Side-chain changes in a minibinder against an XRE family transcriptional regulator

The target is an XRE family transcriptional regulator from Pseudomonadota, or possibly one domain of it: MKNVAEQEALPLVVVMEIGRALKVCRSAKKLSLDELAERAGLSQSYLSMIESGKREPTLSSIEKVSTALGVPTPILLFLAAEKDELKGLDEETSRRLAEAVLDVVRG

The starting design is a 93-residue minibinder: SEEQEEISKYMSEEEYEAMHEKHVKKMNKFERKEGKKLMKKLKKFVKKKGKKLPKAIQAIIVMYLLQKDSRAMDKQFMKQVRKEVAKRKAAAQ

The two are predicted to dock like this:
Amino acid sequence: MKNVAEQEALPLVVVMEIGRALKVCRSAKKLSLDELAERAGLSQSYLSMIESGKREPTLSSIEKVSTALGVPTPILLFLAAEKDELKGLDEETSRRLAEAVLDVVRG
Amino acid sequence: SEEQEEISKYMSEEEYEAMHEKHVKKMNKFERKEGKKLMKKLKKFVKKKGKKLPKAIQAIIVMYLLQKDSRAMDKQFMKQVRKEVAKRKAAAQ
Repeated sequence: MKNVAEQEALPLVVVMEIGRALKVCRSAKKLSLDELAERAGLSQSYLSMIESGKREPTLSSIEKVSTALGVPTPILLFLAAEKDELKGLDEETSRRLAEAVLDVVRG
Repeated sequence: SEEQEEISKYMSEEEYEAMHEKHVKKMNKFERKEGKKLMKKLKKFVKKKGKKLPKAIQAIIVMYLLQKDSRAMDKQFMKQVRKEVAKRKAAAQ
């Protein structure tokens, strides 16, 4: 336990489970890591580390992956958000987002 | 891609990954710092309006506010990579 445990946590990364959301979307689209990495213009090793939580993705990397998945970036981030963090979102917006996600996942 | 194939002719995979890792760390640091500032400003603005906005929505807004900078940093990184490749290509003559 050292005094060096700084609270420089990123607001975006702390709030969101991007790696998990990416893996869910990739699996739903039946894409291998290599196939998604190629489409996104990212290395397989980097994408793998993002999915496992070993690397914090950059915002541009999130955008590249969402484009490669055919998922609008806001939808991917919505999937990454924890349930409690979505409280206060109005019912119509929530329904529209859920419908958009289902359309993208089904292909 | 054709660009990735060209890069691989003049840079090892390990060398490219090392450059890219440094770039990612630089971007993470920038995005953390600027994202924290924007989250604070957005929280203050929302509070001033007497409203609440879920954290996930705040994060999406901040992401879009930083998106242009994030893309610009990637573009600068690729310019650096292309310059190094061109230098090595010229030296190989």

Every structure and effect on binding here is a computed estimate, presumably sensible but never measured.

The binder meets the target mainly through its second and third helices. On helix 2, E17 hydrogen-bonds to target S43, H20 and V24 rest against target Y46, and E21 and R32 form salt bridges with target R55 and E56, respectively. Binder N28 and E31 hydrogen-bond to the target's backbone. In the connecting loop, P54 lies against target L86, G88 and L89. Helix 3 lays nonpolar side chains over target L59, T73, P74 and L77, then offers polar ones to target S60, E63 and K64.

Each candidate is made from and compared with the baseline, meaning the best design so far.

1. I60A leaves predicted affinity about the same. In helix 3, the isoleucine touches target L77, whereas alanine touches target P74. Binder I57 and Y64 lose their packing, and S70 its hydrogen bond to the backbone of target S60. The contacts do not explain why these losses cost so little. The baseline keeps I60.

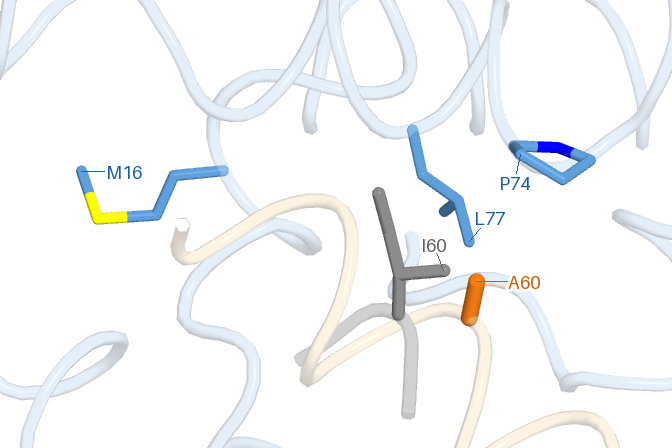
I60A beside target M16, P74 and L77, with the old side chain gray, the new one orange and target residues blue. Only one of the repeated predictions is pictured each time, with dashes for its possible hydrogen bonds; the text counts only contacts that most of the models share.

2. E31L, M63F and Q67Y together lower predicted affinity and are set aside. In the baseline, E31 hydrogen-bonds to the backbone of target L59, M63 lies against target L59 and T73, and Q67 hydrogen-bonds to target E63. The candidate cannot be placed reliably on the target. Lost hydrogen bonds or crowding by the rings could be responsible, but no single mutation can be blamed.

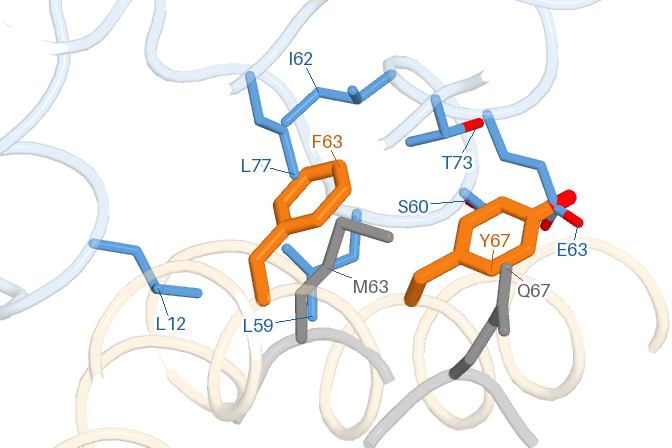
M63F and Q67Y overlaid on the baseline pose, near target L59, E63, T73 and L77.

3. With E31Q alone, predicted affinity is lower, so glutamate stays. Its backbone partner, target L59, lies at the start of a helix, where exposed NH groups often favor a negative charge. Glutamine has a similar shape but is neutral, which may be the problem. Its own contacts are uncertain because no dependable pose emerges.

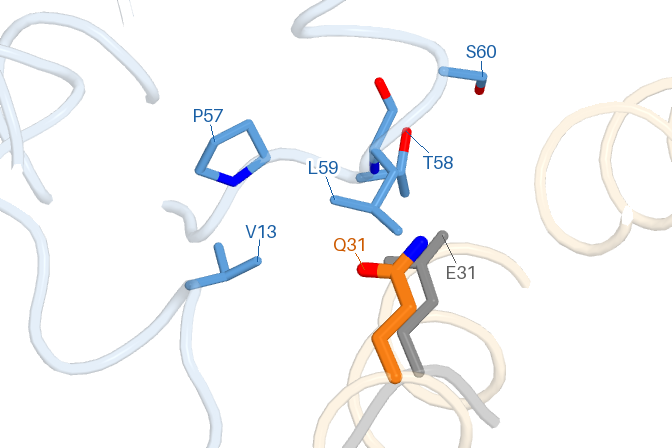
E31Q with target P57, T58, L59 and S60.

4. L66H also lowers predicted affinity and is dropped. This helix 3 leucine makes a nonpolar contact with target L59. A more polar histidine ring plausibly suits that surface less well, although the candidate's placement is too uncertain to show it.

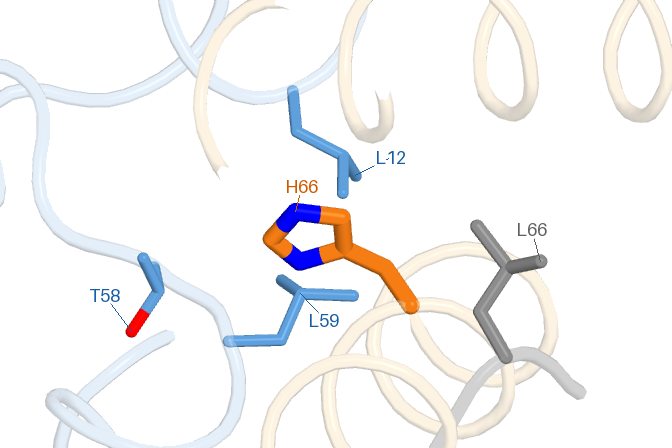
L66H superimposed on the baseline pose, with target L12, T58 and L59.

5. Predicted affinity is essentially unchanged by E17T. The glutamate's hydrogen bond to target S43 disappears, threonine finds no consistent partner, and binder I57 loses touch with target L89. That hydrogen bond seems to add little, perhaps because water competes for it. The baseline remains as it is.

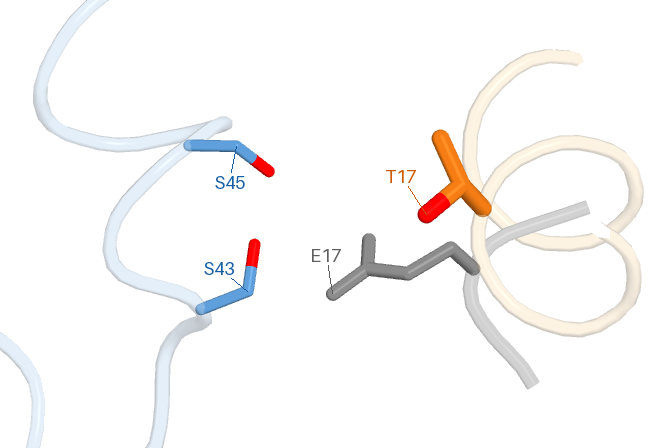
E17T near target S43 and S45.

6. E31Y gives lower predicted affinity and is not kept. Tyrosine puts a bulky neutral ring where glutamate fits against target T58 and L59. There is no trustworthy pose to inspect, but the result agrees with E31Q in suggesting that this site prefers a carboxylate.

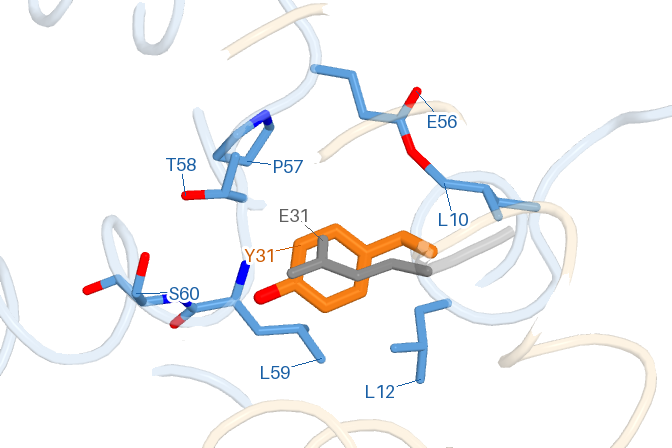
E31Y overlaid on the baseline pose, among target E56, P57, T58, L59 and S60.

7. For P54R, predicted affinity is lower, and proline stays. Proline both restricts the binder's loop and nestles against target L86, G88 and L89. A long, charged, flexible arginine may do neither job well, though where this candidate sits is unclear.

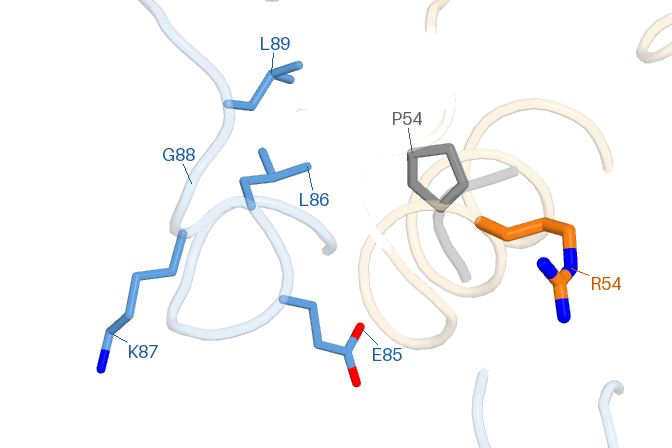
P54R alongside target E85 through L89.

8. N28K lowers predicted affinity, so the baseline keeps asparagine. N28 lies against target E56 and hydrogen-bonds to its backbone. Lysine might look attractive beside a glutamate, but it probably cannot reproduce the short amide's geometry, and target R55 could repel it. Without a reliable pose, both explanations are tentative.

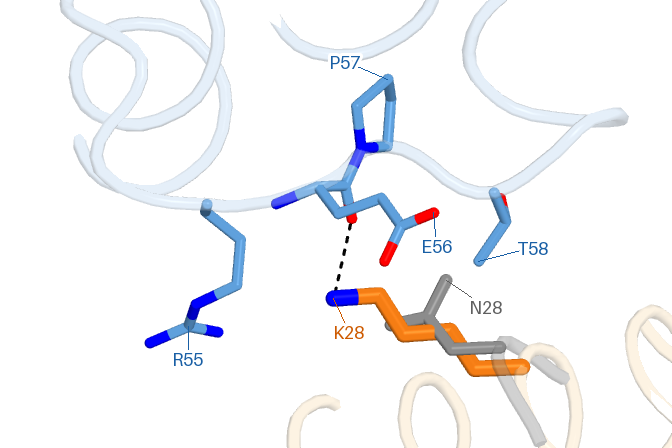
N28K with target R55, E56, P57 and T58.

9. E21D raises predicted affinity and enters the baseline. The shorter acid on helix 2 preserves the salt bridge with target R55. Elsewhere, binder A56 gains contact with target F78, while binder S70 loses its hydrogen bond to the backbone of target S60. Aspartate may hold the same charge pair with less flexibility to give up on binding.

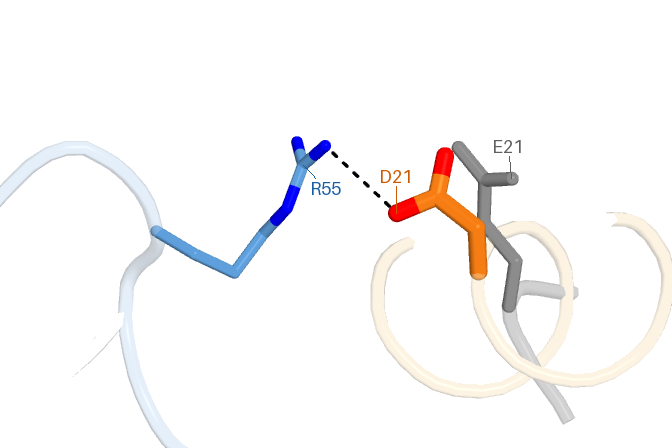
E21D and target R55.

10. Predicted affinity is higher with E17D, which is carried forward. Glutamate hydrogen-bonds only to target S43, whereas aspartate engages both S43 and S45. The short carboxylate seems to fit these hydroxyls better. Compare E17T: a position can tolerate losing its contact and still reward a better one.

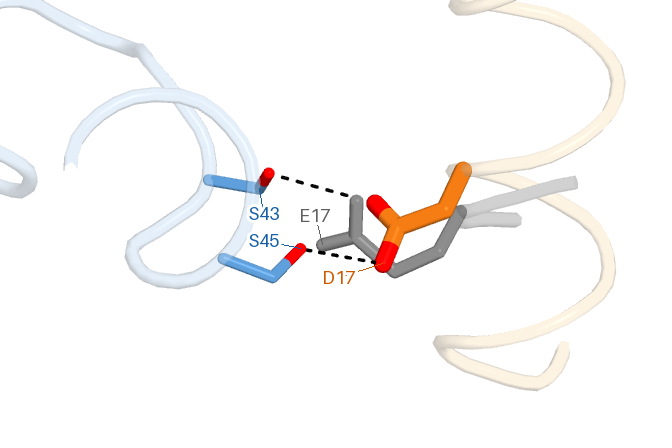
E17D beside target S43 and S45.

11. A59K yields higher predicted affinity and joins the baseline. The helix 3 alanine only grazes target L10 and V14. Lysine lies along target L12 and E85, hydrogen-bonding to the backbone of the former and forming a salt bridge with the latter. The pose also shifts, bringing binder R32 against target A9, L10 and P11, so the benefit may extend beyond the lysine itself.

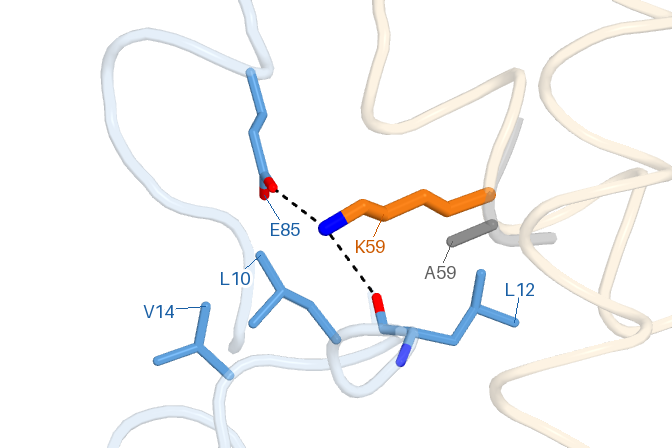
A59K with target L10, L12, V14 and E85.

12. K59R takes predicted affinity lower, and lysine is retained. Arginine still touches target L12 and pairs with target E85, but lacks the backbone hydrogen bond to L12 and the packing against E85. Since the charge is the same, the shape of its broad, flat tip is a likely cause.

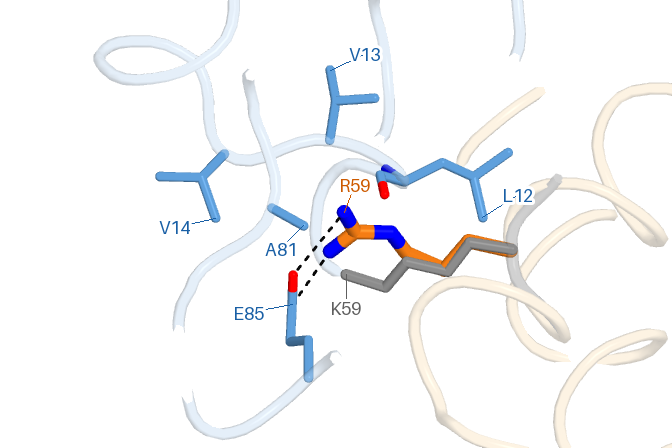
K59R among target L12, V13, V14, A81 and E85.

13. With R32N, predicted affinity falls, so arginine stays. R32 stretches from helix 2 across target A9, L10 and P11 and forms a salt bridge with target E56. Asparagine keeps the P11 contact and hydrogen-bonds to E56 and the backbone of target L12. These bonds apparently do not repay the lost charge and reach.

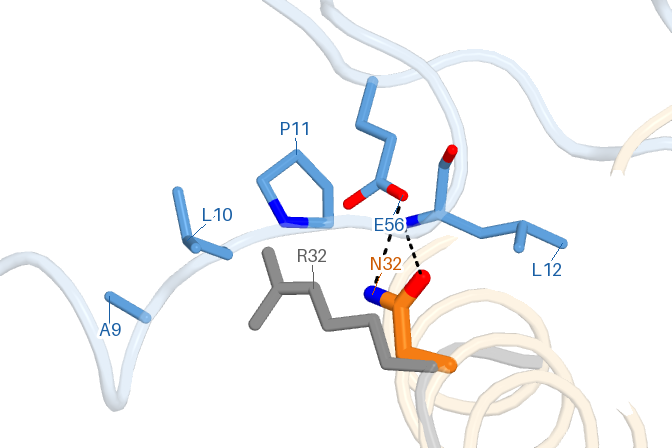
R32N near target A9 through L12 and E56.

14. M27A, Y64L and Q67L together give higher predicted affinity, and all are carried forward. Binder A27 touches target T58, as methionine does. Binder Y64 has no consistent contact in the current baseline, whereas L64 meets target P74 and L77. Binder L67 gives up glutamine's hydrogen bond to target E63 but rests against both E63 and L59.

Elsewhere, binder P54 and A56 gain contact with target L86, binder K55 pairs with target E85, and binder K25 no longer sits close to the like-charged target R55. Binder K59 loses its hydrogen bond to the backbone of target L12 and its packing against E85. Better nonpolar coverage may explain the net gain, but the credit cannot be divided among the mutations.

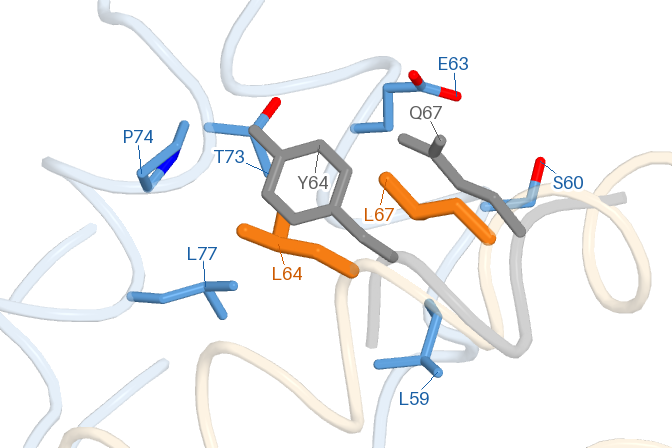
Q67L and Y64L with target L59, E63, P74 and L77.

15. P54A makes predicted affinity far lower and is rejected. In this baseline, proline touches target L86, K87 and L89; with alanine, the binder has no convincing placement. Both a small and a large replacement fare poorly, suggesting that proline's ring and backbone constraint are what matter.

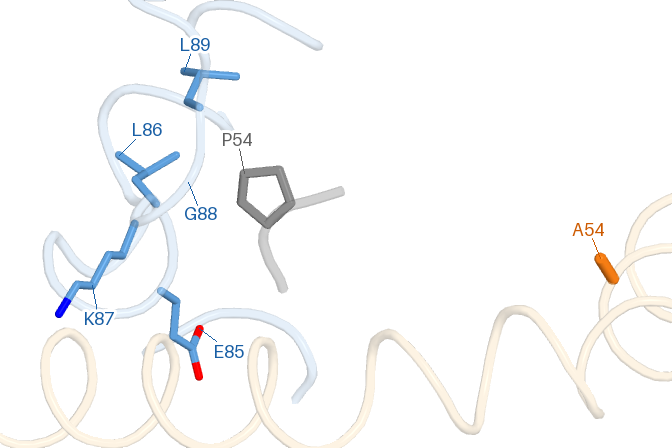
P54A superimposed on the baseline pose, beside target E85 through L89.

16. Predicted affinity is lower for D74N, so aspartate remains. On helix 3, D74 hydrogen-bonds to target S60 and forms a salt bridge with target K64, while asparagine merely brushes them. Binder K55 also loses its contacts with target E85, and binder K59 its packing against target L12. The negative charge probably helps seat this helix.

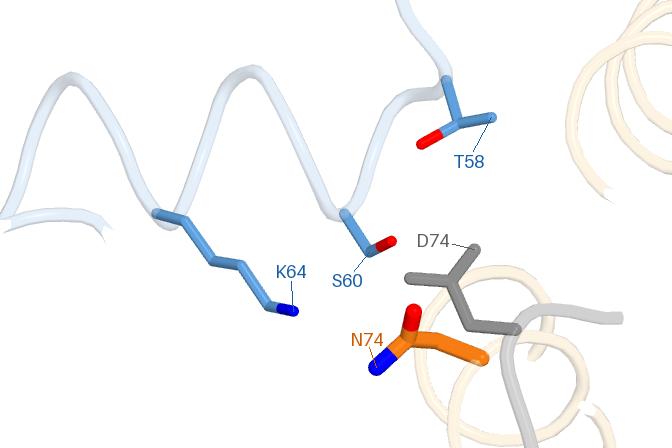
D74N with target T58, S60 and K64.

17. E31F sends predicted affinity far lower and is not adopted. Phenylalanine still touches target L59 but loses the backbone hydrogen bond and the contact with target T58. Binder A27 also parts from T58, and binder K55 from target E85, although binder S70 gains a hydrogen bond to target S60. Nonpolar contact appears to be a poor substitute for the carboxylate.

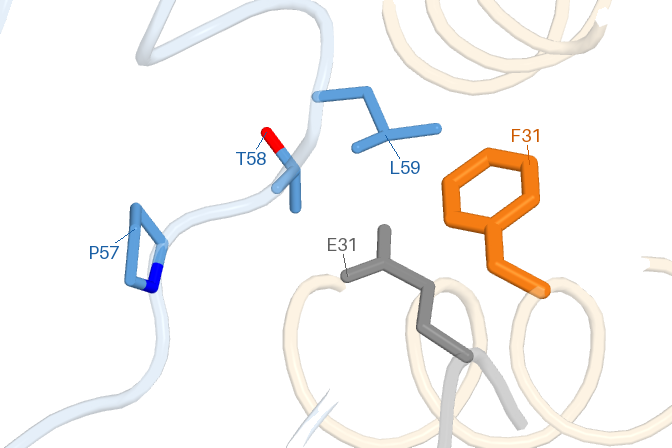
E31F next to target P57, T58 and L59.

The best design overall is candidate 14, which carries E17D, E21D, M27A, A59K, Y64L and Q67L. Its predicted affinity is far higher than that of the starting design, and its interface is modelled with confidence.

Its sequence is: SEEQEEISKYMSEEEYDAMHDKHVKKANKFERKEGKKLMKKLKKFVKKKGKKLPKAIQKIIVMLLLLKDSRAMDKQFMKQVRKEVAKRKAAAQ

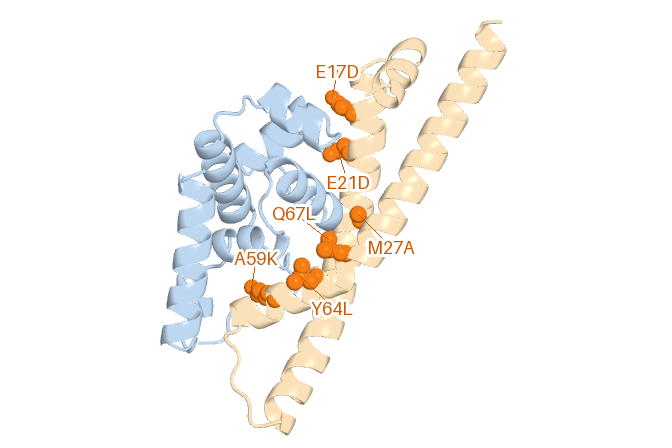
The whole final complex, with the target pale blue, the binder pale orange and side chains that differ from the start as orange spheres.

For this target, the predictions favor a nonpolar patch flanked by well-placed polar groups. On binder helix 3, I60, M63, L64, L66 and L67 cover the surface around target L59, P74 and L77, although alanine is tolerated at 60 and the leucines at 64 and 67 are supported only as part of a combined change. On helix 2, H20 and V24 cover target Y46, with no alternatives tested. The loop favors proline at 54, against target L86 and L89.

Among the binder's polar positions, the predictions favor short acids at 17 and 21, facing target S43, S45 and R55, and another at 74, facing target S60 and K64. They prefer asparagine at 28 and glutamate at 31 for bonding to the target's backbone, arginine at 32 for target E56 and the loop around P11, and lysine at 59 for target L12 and E85. They argue against neutralizing binder E31 or D74, replacing P54, shortening R32 to asparagine, or putting lysine at 28, arginine at 59 or histidine at 66.